# Fitting a helical minibinder to a PRORP repeat surface

The starting design was a 65-residue helical minibinder set against the pentacotripeptide-repeat region of a PRORP domain-containing protein from the BOP clade. Binding was never measured; every structure and outcome here came from computational prediction.

Target sequence: MKRTEEALGVLLHRMPDDLPNAISYSVILKSFCDSGRSQLALDLLQMMAKKGADHSPDVVAYNMVIDGFFKEGEVSKACDLFHEMIQQGVVPTVVTYNSVIDALCKARAMDKAEVVLRSMVHNGVHPNTVTYNSLIQGLWDS

Starting binder sequence: MSRAAFDALSPSEKEAFARLLLLVGRLLDRVPDPAEQRRLYRRWDRAKPRVREFIEDPLERLERQ

Computed backbone of the complex, before any changes:
């Protein structure tokens, strides 16, 4: 129902300080991403960031939209959002790094995969078995 | 990666591949669990001699730097 999602966008624009918690945002973000409309999810996520600390997106919210962009083939948008989350002070987890590295390897974007892997190490997030398996598969098996 | 897939890369993509390969190799040396390191090295080393055969020029450039 495309009009339902448009109505949600209007309601979220007009909602005051009692906006639903992060769980409610996650449902709406997931709906946009699952319908291939990750740009709308990004618009919502950026609106959340503007409303201040109580509404600021967490790691889960960023991960969802990043993954949505990868599924839609929007590799550059996914990477831009990943770096934006860091700039906004949202610290990526090992799960975040692994998902991004795996998607970049599958897209054959090795220059971007190198940058993300260096960021992972620089920020003290240690690569684990999942990280290495994605890299080995990307370099050797794909 | 096949030889044909590598040959289709641009020069900058070939160097990005080589940089990533060297970085991963260095990080594998630091895997703390010996059993995990051995499993990862087995996959890594199975392909490495054949891949080095066709990426020699990018690797040599990076190693000289």
């Amino acid at each position: 129902m495309k009009r339902t999602e448009e109505a949600l966008g209007v309601l979220l624009h007009r909602m005051p300080d009692d906006l639903p918690n992060a769980i409610s945002y996650s449902v709406i973000l997931k709906s946009f991403c699952d319908s291939g409309r990750s740009q709308l999810a990004l618009d919502l996520l950026q609106m959340m960031a503007k409303k201040g600390a109580d509404h600021s997106p967490d790691v889960v919210a960023y991960n969802m939209v990043i993954d949505g962009f990868f599924k839609e083939g929007e590799v550059s948008k996914a990477c831009d959002l990943f770096h934006e989350m860091i700039q906004q002070g949202v610290v990526p987890t090992v799960v975040t790094y692994n998902s991004v590295i795996d998607a970049l390897c599958k897209a054959r974007a090795m220059d971007k995969a190198e940058v993300v892997l260096r960021s992972m190490v620089h920020n003290g997030v240690h690569p684990n078995t999942v990280t290495y398996n994605s890299l080995i598969q990307g370099l050797w098996d794909s | 990666m096949s030889r044909a897939a590598f040959d289709a890369l641009s020069p900058s993509e070939k160097e990005a591949f080589a940089r990533l390969l060297l970085l991963v190799g260095r990080l594998l040396d630091r895997v703390p669990d010996p059993a995990e390191q051995r499993r990862l090295y087995r996959r890594w080393d199975r392909a490495k001699p054949r891949v080095r055969e066709f990426i020699e020029d990018p690797l040599e450039r990076l190693e000289r730097q």

Below, residues numbered above 100 belong to the target and the rest to the binder. The binder's second helix laid Leu20, Leu23, Val24 and Leu27 along a largely hydrophobic surface including Met110, Leu117, Tyr132 and Leu135, while Arg19 formed a salt bridge with Glu114. Its third helix covered Ile136 and Trp140, with hydrogen bonds from Glu36 to Thr129 and from Arg43 to Asn133.

## 1. Positions 19 and 40

With glutamate in place of Arg19 and isoleucine in place of Leu40, predicted affinity decreased sharply. No reliable pose emerged. Putting a negative charge beside Glu114 plausibly turned attraction into repulsion, but altered packing against Tyr132 and Ile136 could also have contributed. The starting design remained the working design.

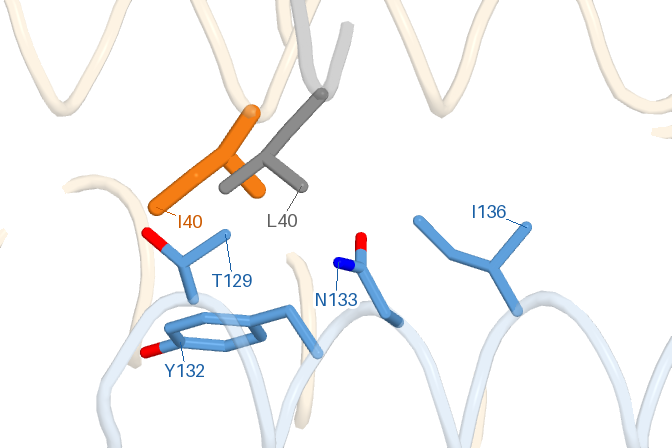
Isoleucine in place of Leu40 near Tyr132 and Ile136, with the old side chain gray, the new one orange and target residues blue. Each close-up shows one of several predicted models, with close polar atoms joined by dashes; a bond that most other predictions lack is treated as absent in the text.

## 2. Positions 17, 45 and 50

Arginine in place of Phe17, asparagine in place of Asp45 and methionine in place of Arg50 increased predicted affinity. Phe17 had packed only on Leu139. Arginine, a long chain with a polar tip, kept that contact, reached Met110 and hydrogen-bonded to Ser142 and the Gly138 backbone. Met50 newly packed on Trp140, while position 45 stayed off the target. Credit could not be divided, and all three changes were carried forward.

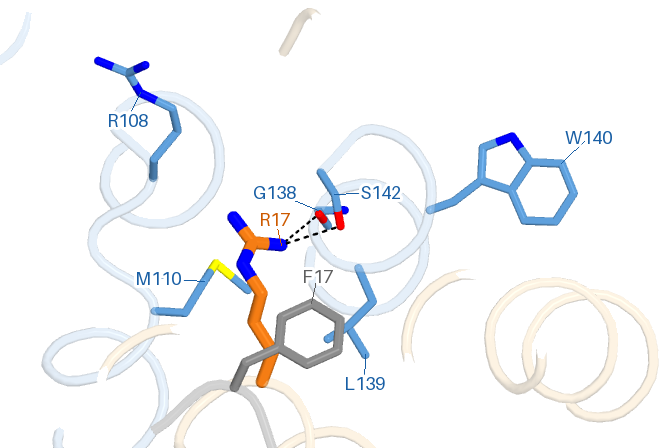
Arginine in place of Phe17, with Met110, Gly138, Leu139 and Ser142.

## 3. Position 24

Isoleucine in place of Val24 left predicted affinity essentially unchanged. The larger side chain packed on the same Tyr132 and Leu135, while the backbone hydrogen bond between Leu27 and Tyr132 disappeared. The extra carbon apparently fitted without helping, so valine stayed.

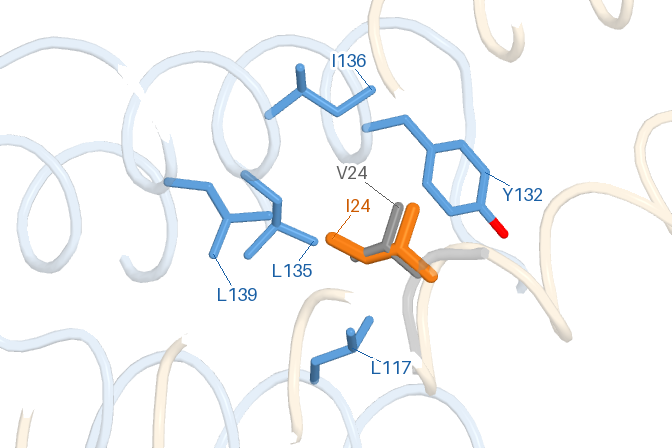
Isoleucine in place of Val24, with Tyr132 and Leu135.

## 4. Positions 2 and 24

This candidate combined threonine in place of Ser2 with isoleucine in place of Val24, and predicted affinity held level. Neither serine nor threonine engaged the target steadily from the N-terminal loop, and Ile24 behaved as before. Neither change was kept.

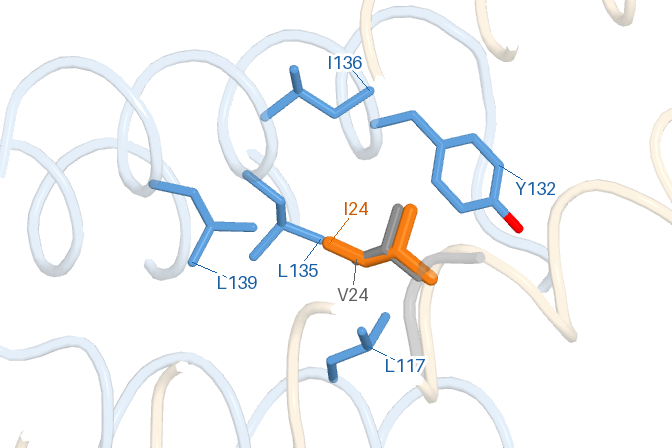
Isoleucine in place of Val24, with Leu117, Tyr132 and Leu135.

## 5. Position 27

Isoleucine in place of Leu27 caused a large decrease in predicted affinity. Leucine had packed among Leu117, Val121 and Tyr132; its isomer gave no trustworthy complex and was dropped. Isoleucine is similarly hydrophobic but branches nearer the backbone, which suggests that shape mattered here.

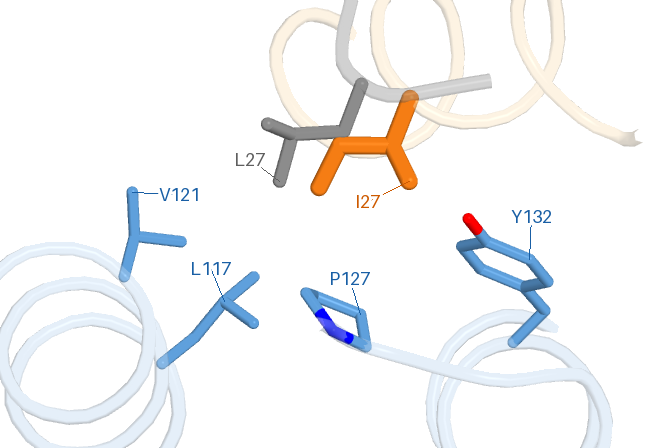
Isoleucine in place of Leu27, with Leu117, Val121 and Tyr132.

## 6. Positions 17, 23 and 27

Predicted affinity decreased steeply with isoleucine in place of both Arg17 and Leu23, and asparagine in place of Leu27. The discarded candidate had no dependable pose. It removed arginine's hydrogen-bonding tip, reshaped the side chain lying on Leu117 and Arg118, and put a polar amide in a hydrophobic site. Any of these could have hurt.

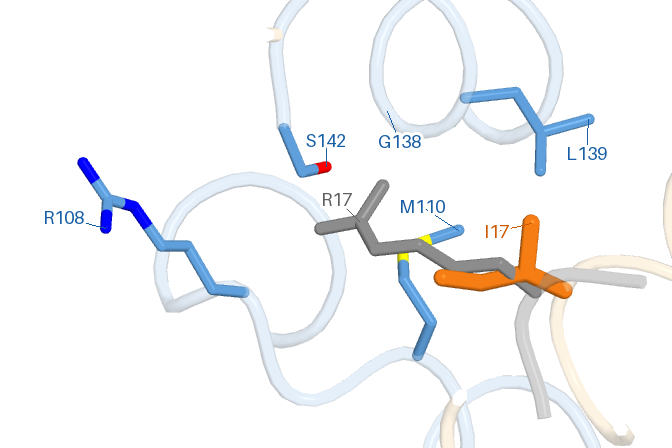
Isoleucine in place of Arg17, with Met110, Leu139 and Ser142.

## 7. Positions 47 and 54

Valine in place of Ala47, together with histidine in place of Phe54, brought an increase in predicted affinity. Alanine had touched only Trp140, whereas valine also reached Leu139, although Met50 lost its Trp140 contact. Position 54 had no lasting contact either way. Better hydrophobic filling by valine was a plausible but untested explanation. Both changes entered the working design.

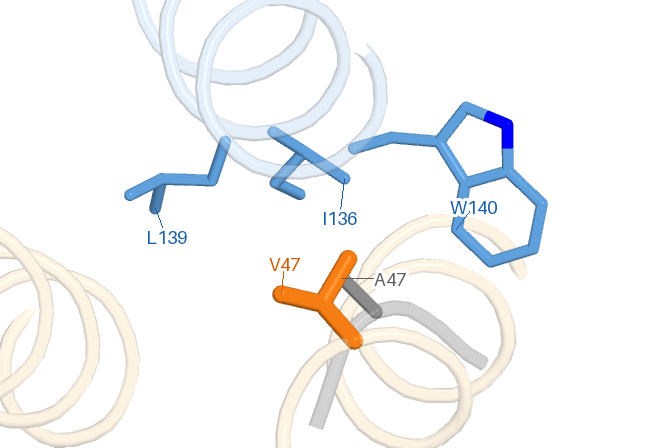
Valine in place of Ala47, with Leu139 and Trp140.

## 8. Position 43

With glycine in place of Arg43, predicted affinity decreased. Arginine had hydrogen-bonded to Asn133 and Gln137 and lain against Ile136, which glycine merely grazed. Trp44 and Val47 picked up Ile136 contacts, apparently too little compensation, and glycine may also have loosened the helix. Arginine was retained.

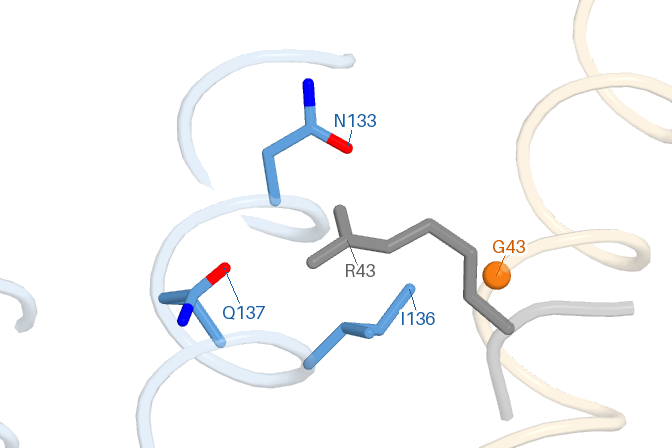
Glycine in place of Arg43, with Asn133, Ile136 and Gln137.

## 9. Position 49

Arginine in place of Pro49 increased predicted affinity. Neither residue made steady target contact, but Met50 regained Trp140 and Leu20 regained Ala113. Proline lacks the backbone hydrogen that helical bonding requires, so removing it may have steadied the third helix. The change was adopted.

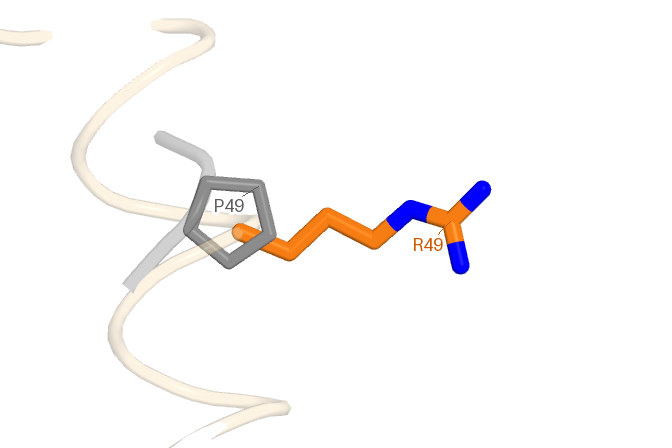
Arginine in place of Pro49, with no target residue close enough to draw.

## 10. Positions 17 and 40

The next candidate had aspartate in place of Arg17 and tyrosine in place of Leu40; predicted affinity decreased greatly. Aspartate turned an unfavorable charge pairing with Arg108 into a salt bridge, but gave up Met110. Tyrosine hydrogen-bonded to Thr129 but lost Ile136, while Glu36 lost Thr129 and Arg43 lost Gln137. The new polar contacts seemingly could not repay these losses, and both changes were set aside.

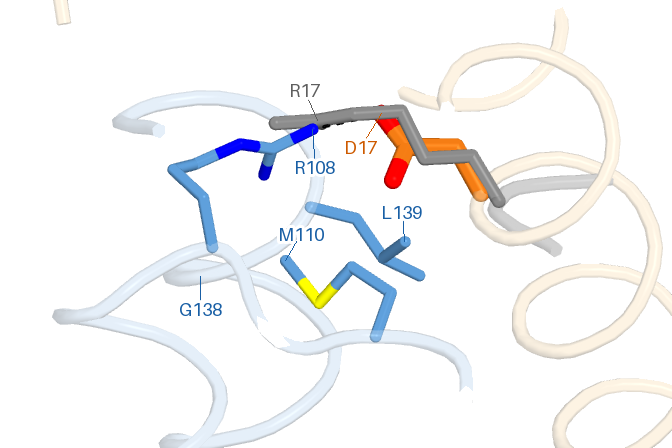
Aspartate in place of Arg17, with Arg108, Met110 and Leu139.

## 11. Positions 20, 27 and 28

Isoleucine in place of Leu20, phenylalanine in place of Leu27 and tryptophan in place of Leu28 decreased predicted affinity severely. No convincing binding arrangement remained. Leu20 had nestled among Met110, Ala113, Glu114, Leu135 and Leu139, and the other two leucines had lain against Tyr132. Altered branching or aromatic bulk may have spoiled the fit. All three leucines stayed.

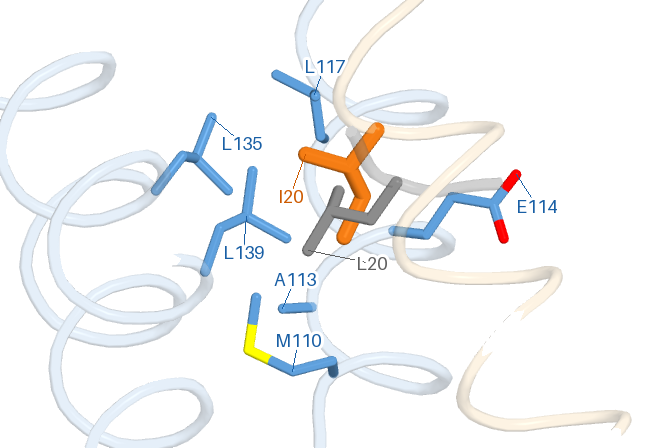
Isoleucine in place of Leu20, with Met110, Ala113, Leu135 and Leu139.

## 12. Positions 55 and 58

Predicted affinity increased with alanine in place of Ile55 and leucine in place of Pro58. These positions, in a loop and the fourth helix respectively, had no steady target contact before or after, so the interface did not explain the gain. An effect on the binder's own fold was possible. Both changes were carried forward.

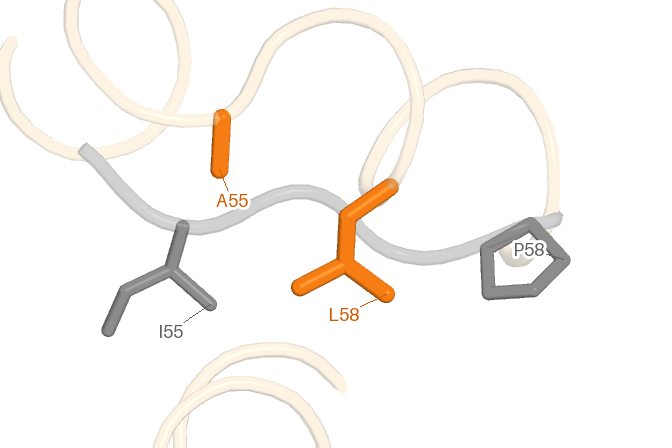
Alanine in place of Ile55 and leucine in place of Pro58, with no target residue near enough to show.

## 13. Positions 23 and 24

Asparagine in place of Leu23, paired with isoleucine in place of Val24, decreased predicted affinity. Asparagine gave up the packing on Leu117 and Arg118 and only brushed Glu114. Ile24 added Ile136, while Arg17 lost its Ser142 hydrogen bond. Because Ile24 had been neutral earlier, the short, polar asparagine was the likelier cause. The working design stood.

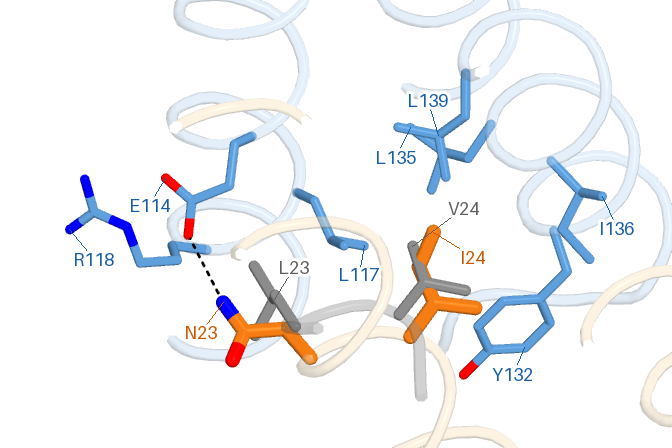
Asparagine in place of Leu23 and isoleucine in place of Val24, with Leu117, Arg118, Tyr132 and Ile136.

## 14. Positions 23 and 46

With tyrosine in place of Leu23 and glutamine in place of Arg46, predicted affinity stayed about the same. Tyrosine preserved the packing on Leu117 and Arg118, suggesting room for a ring, and position 46 still only skimmed Trp140. Neither change was adopted.

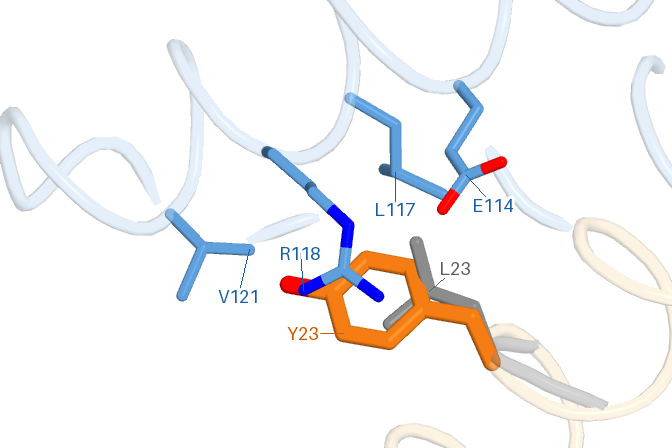
Tyrosine in place of Leu23, with Leu117 and Arg118.

## 15. Positions 31 and 35

Isoleucine in place of Val31 and glycine in place of Ala35 made no appreciable difference to predicted affinity. From its loop, isoleucine rested on Tyr132 as valine had, and position 35 remained clear of the target. The working design was left alone.

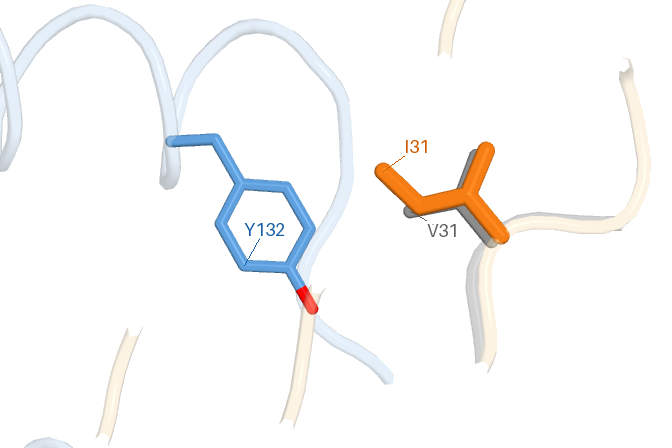
Isoleucine in place of Val31, with Tyr132.

## 16. Positions 21 and 27

A large decrease in predicted affinity followed isoleucine in place of Leu21 and valine in place of Leu27. Position 21 still packed on Leu139. The shorter Val27 kept Tyr132 and met Pro127, but lost Leu117 and Val121. That fitted a need for leucine's shape and reach, although Ile21 could not be cleared. Both were rejected.

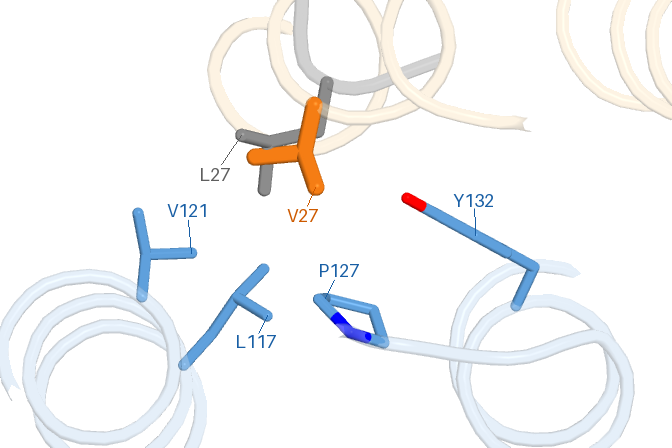
Valine in place of Leu27, with Leu117, Val121, Pro127 and Tyr132.

## 17. Positions 1, 23 and 28

With histidine in place of Met1, aspartate in place of Leu23 and tryptophan in place of Leu28, predicted affinity decreased heavily. Histidine lost methionine's backbone hydrogen bond to Trp140 and its packing on Asp141. Aspartate formed a salt bridge with Arg118, but abandoned Leu117 and sat near the like-charged Glu114. Trp28 still contacted Tyr132. Lost packing and repulsion may have outweighed the new bridge, and none of the changes was kept.

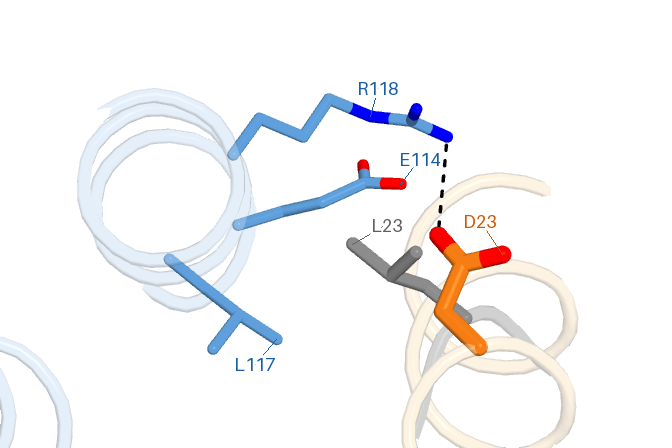
Aspartate in place of Leu23, with Glu114, Leu117 and Arg118.

## What the target wants

Candidate 12 was the best overall, with a confidently modelled interface and far higher predicted affinity than the start. It carried Arg17, Asn45, Val47, Arg49, Met50, His54, Ala55 and Leu58.

Final binder sequence: MSRAAFDALSPSEKEARARLLLLVGRLLDRVPDPAEQRRLYRRWNRVKRMVREHAEDLLERLERQ

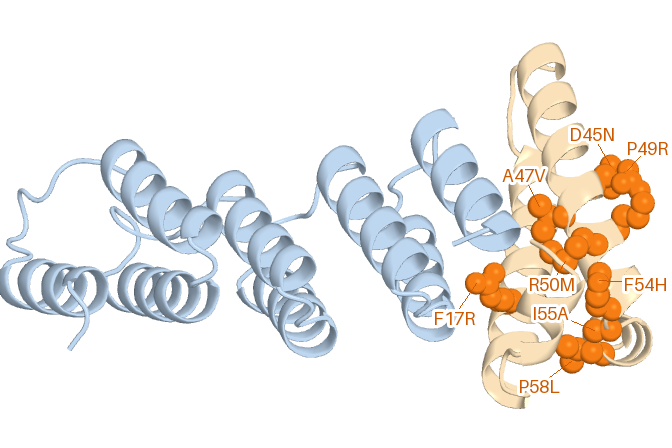
The final complex, with the target pale blue, the binder pale orange and side chains differing from the start as orange spheres.

The predictions favored a closely fitted hydrophobic center on the second helix. Leucine at 27 had the strongest support, since even isoleucine alone was very costly. Leu20 and Leu28, and Leu40 on the third helix, also looked worth keeping, though they were changed only in combinations. Position 23 accepted leucine or tyrosine against Leu117 and Arg118, while 24 and 31 took valine or isoleucine beside Tyr132.

Around that center, the predictions favored Arg43 reaching across Ile136 to Asn133 and, less separably, Arg17 near Ser142, Arg19 opposite Glu114, and Val47 and Met50 on Trp140. Replacing prolines in the binder's later helices also accompanied gains. They disfavored reshaping position 27, shortening Arg43, placing small polar residues at 23, and trading established packing for a new salt bridge.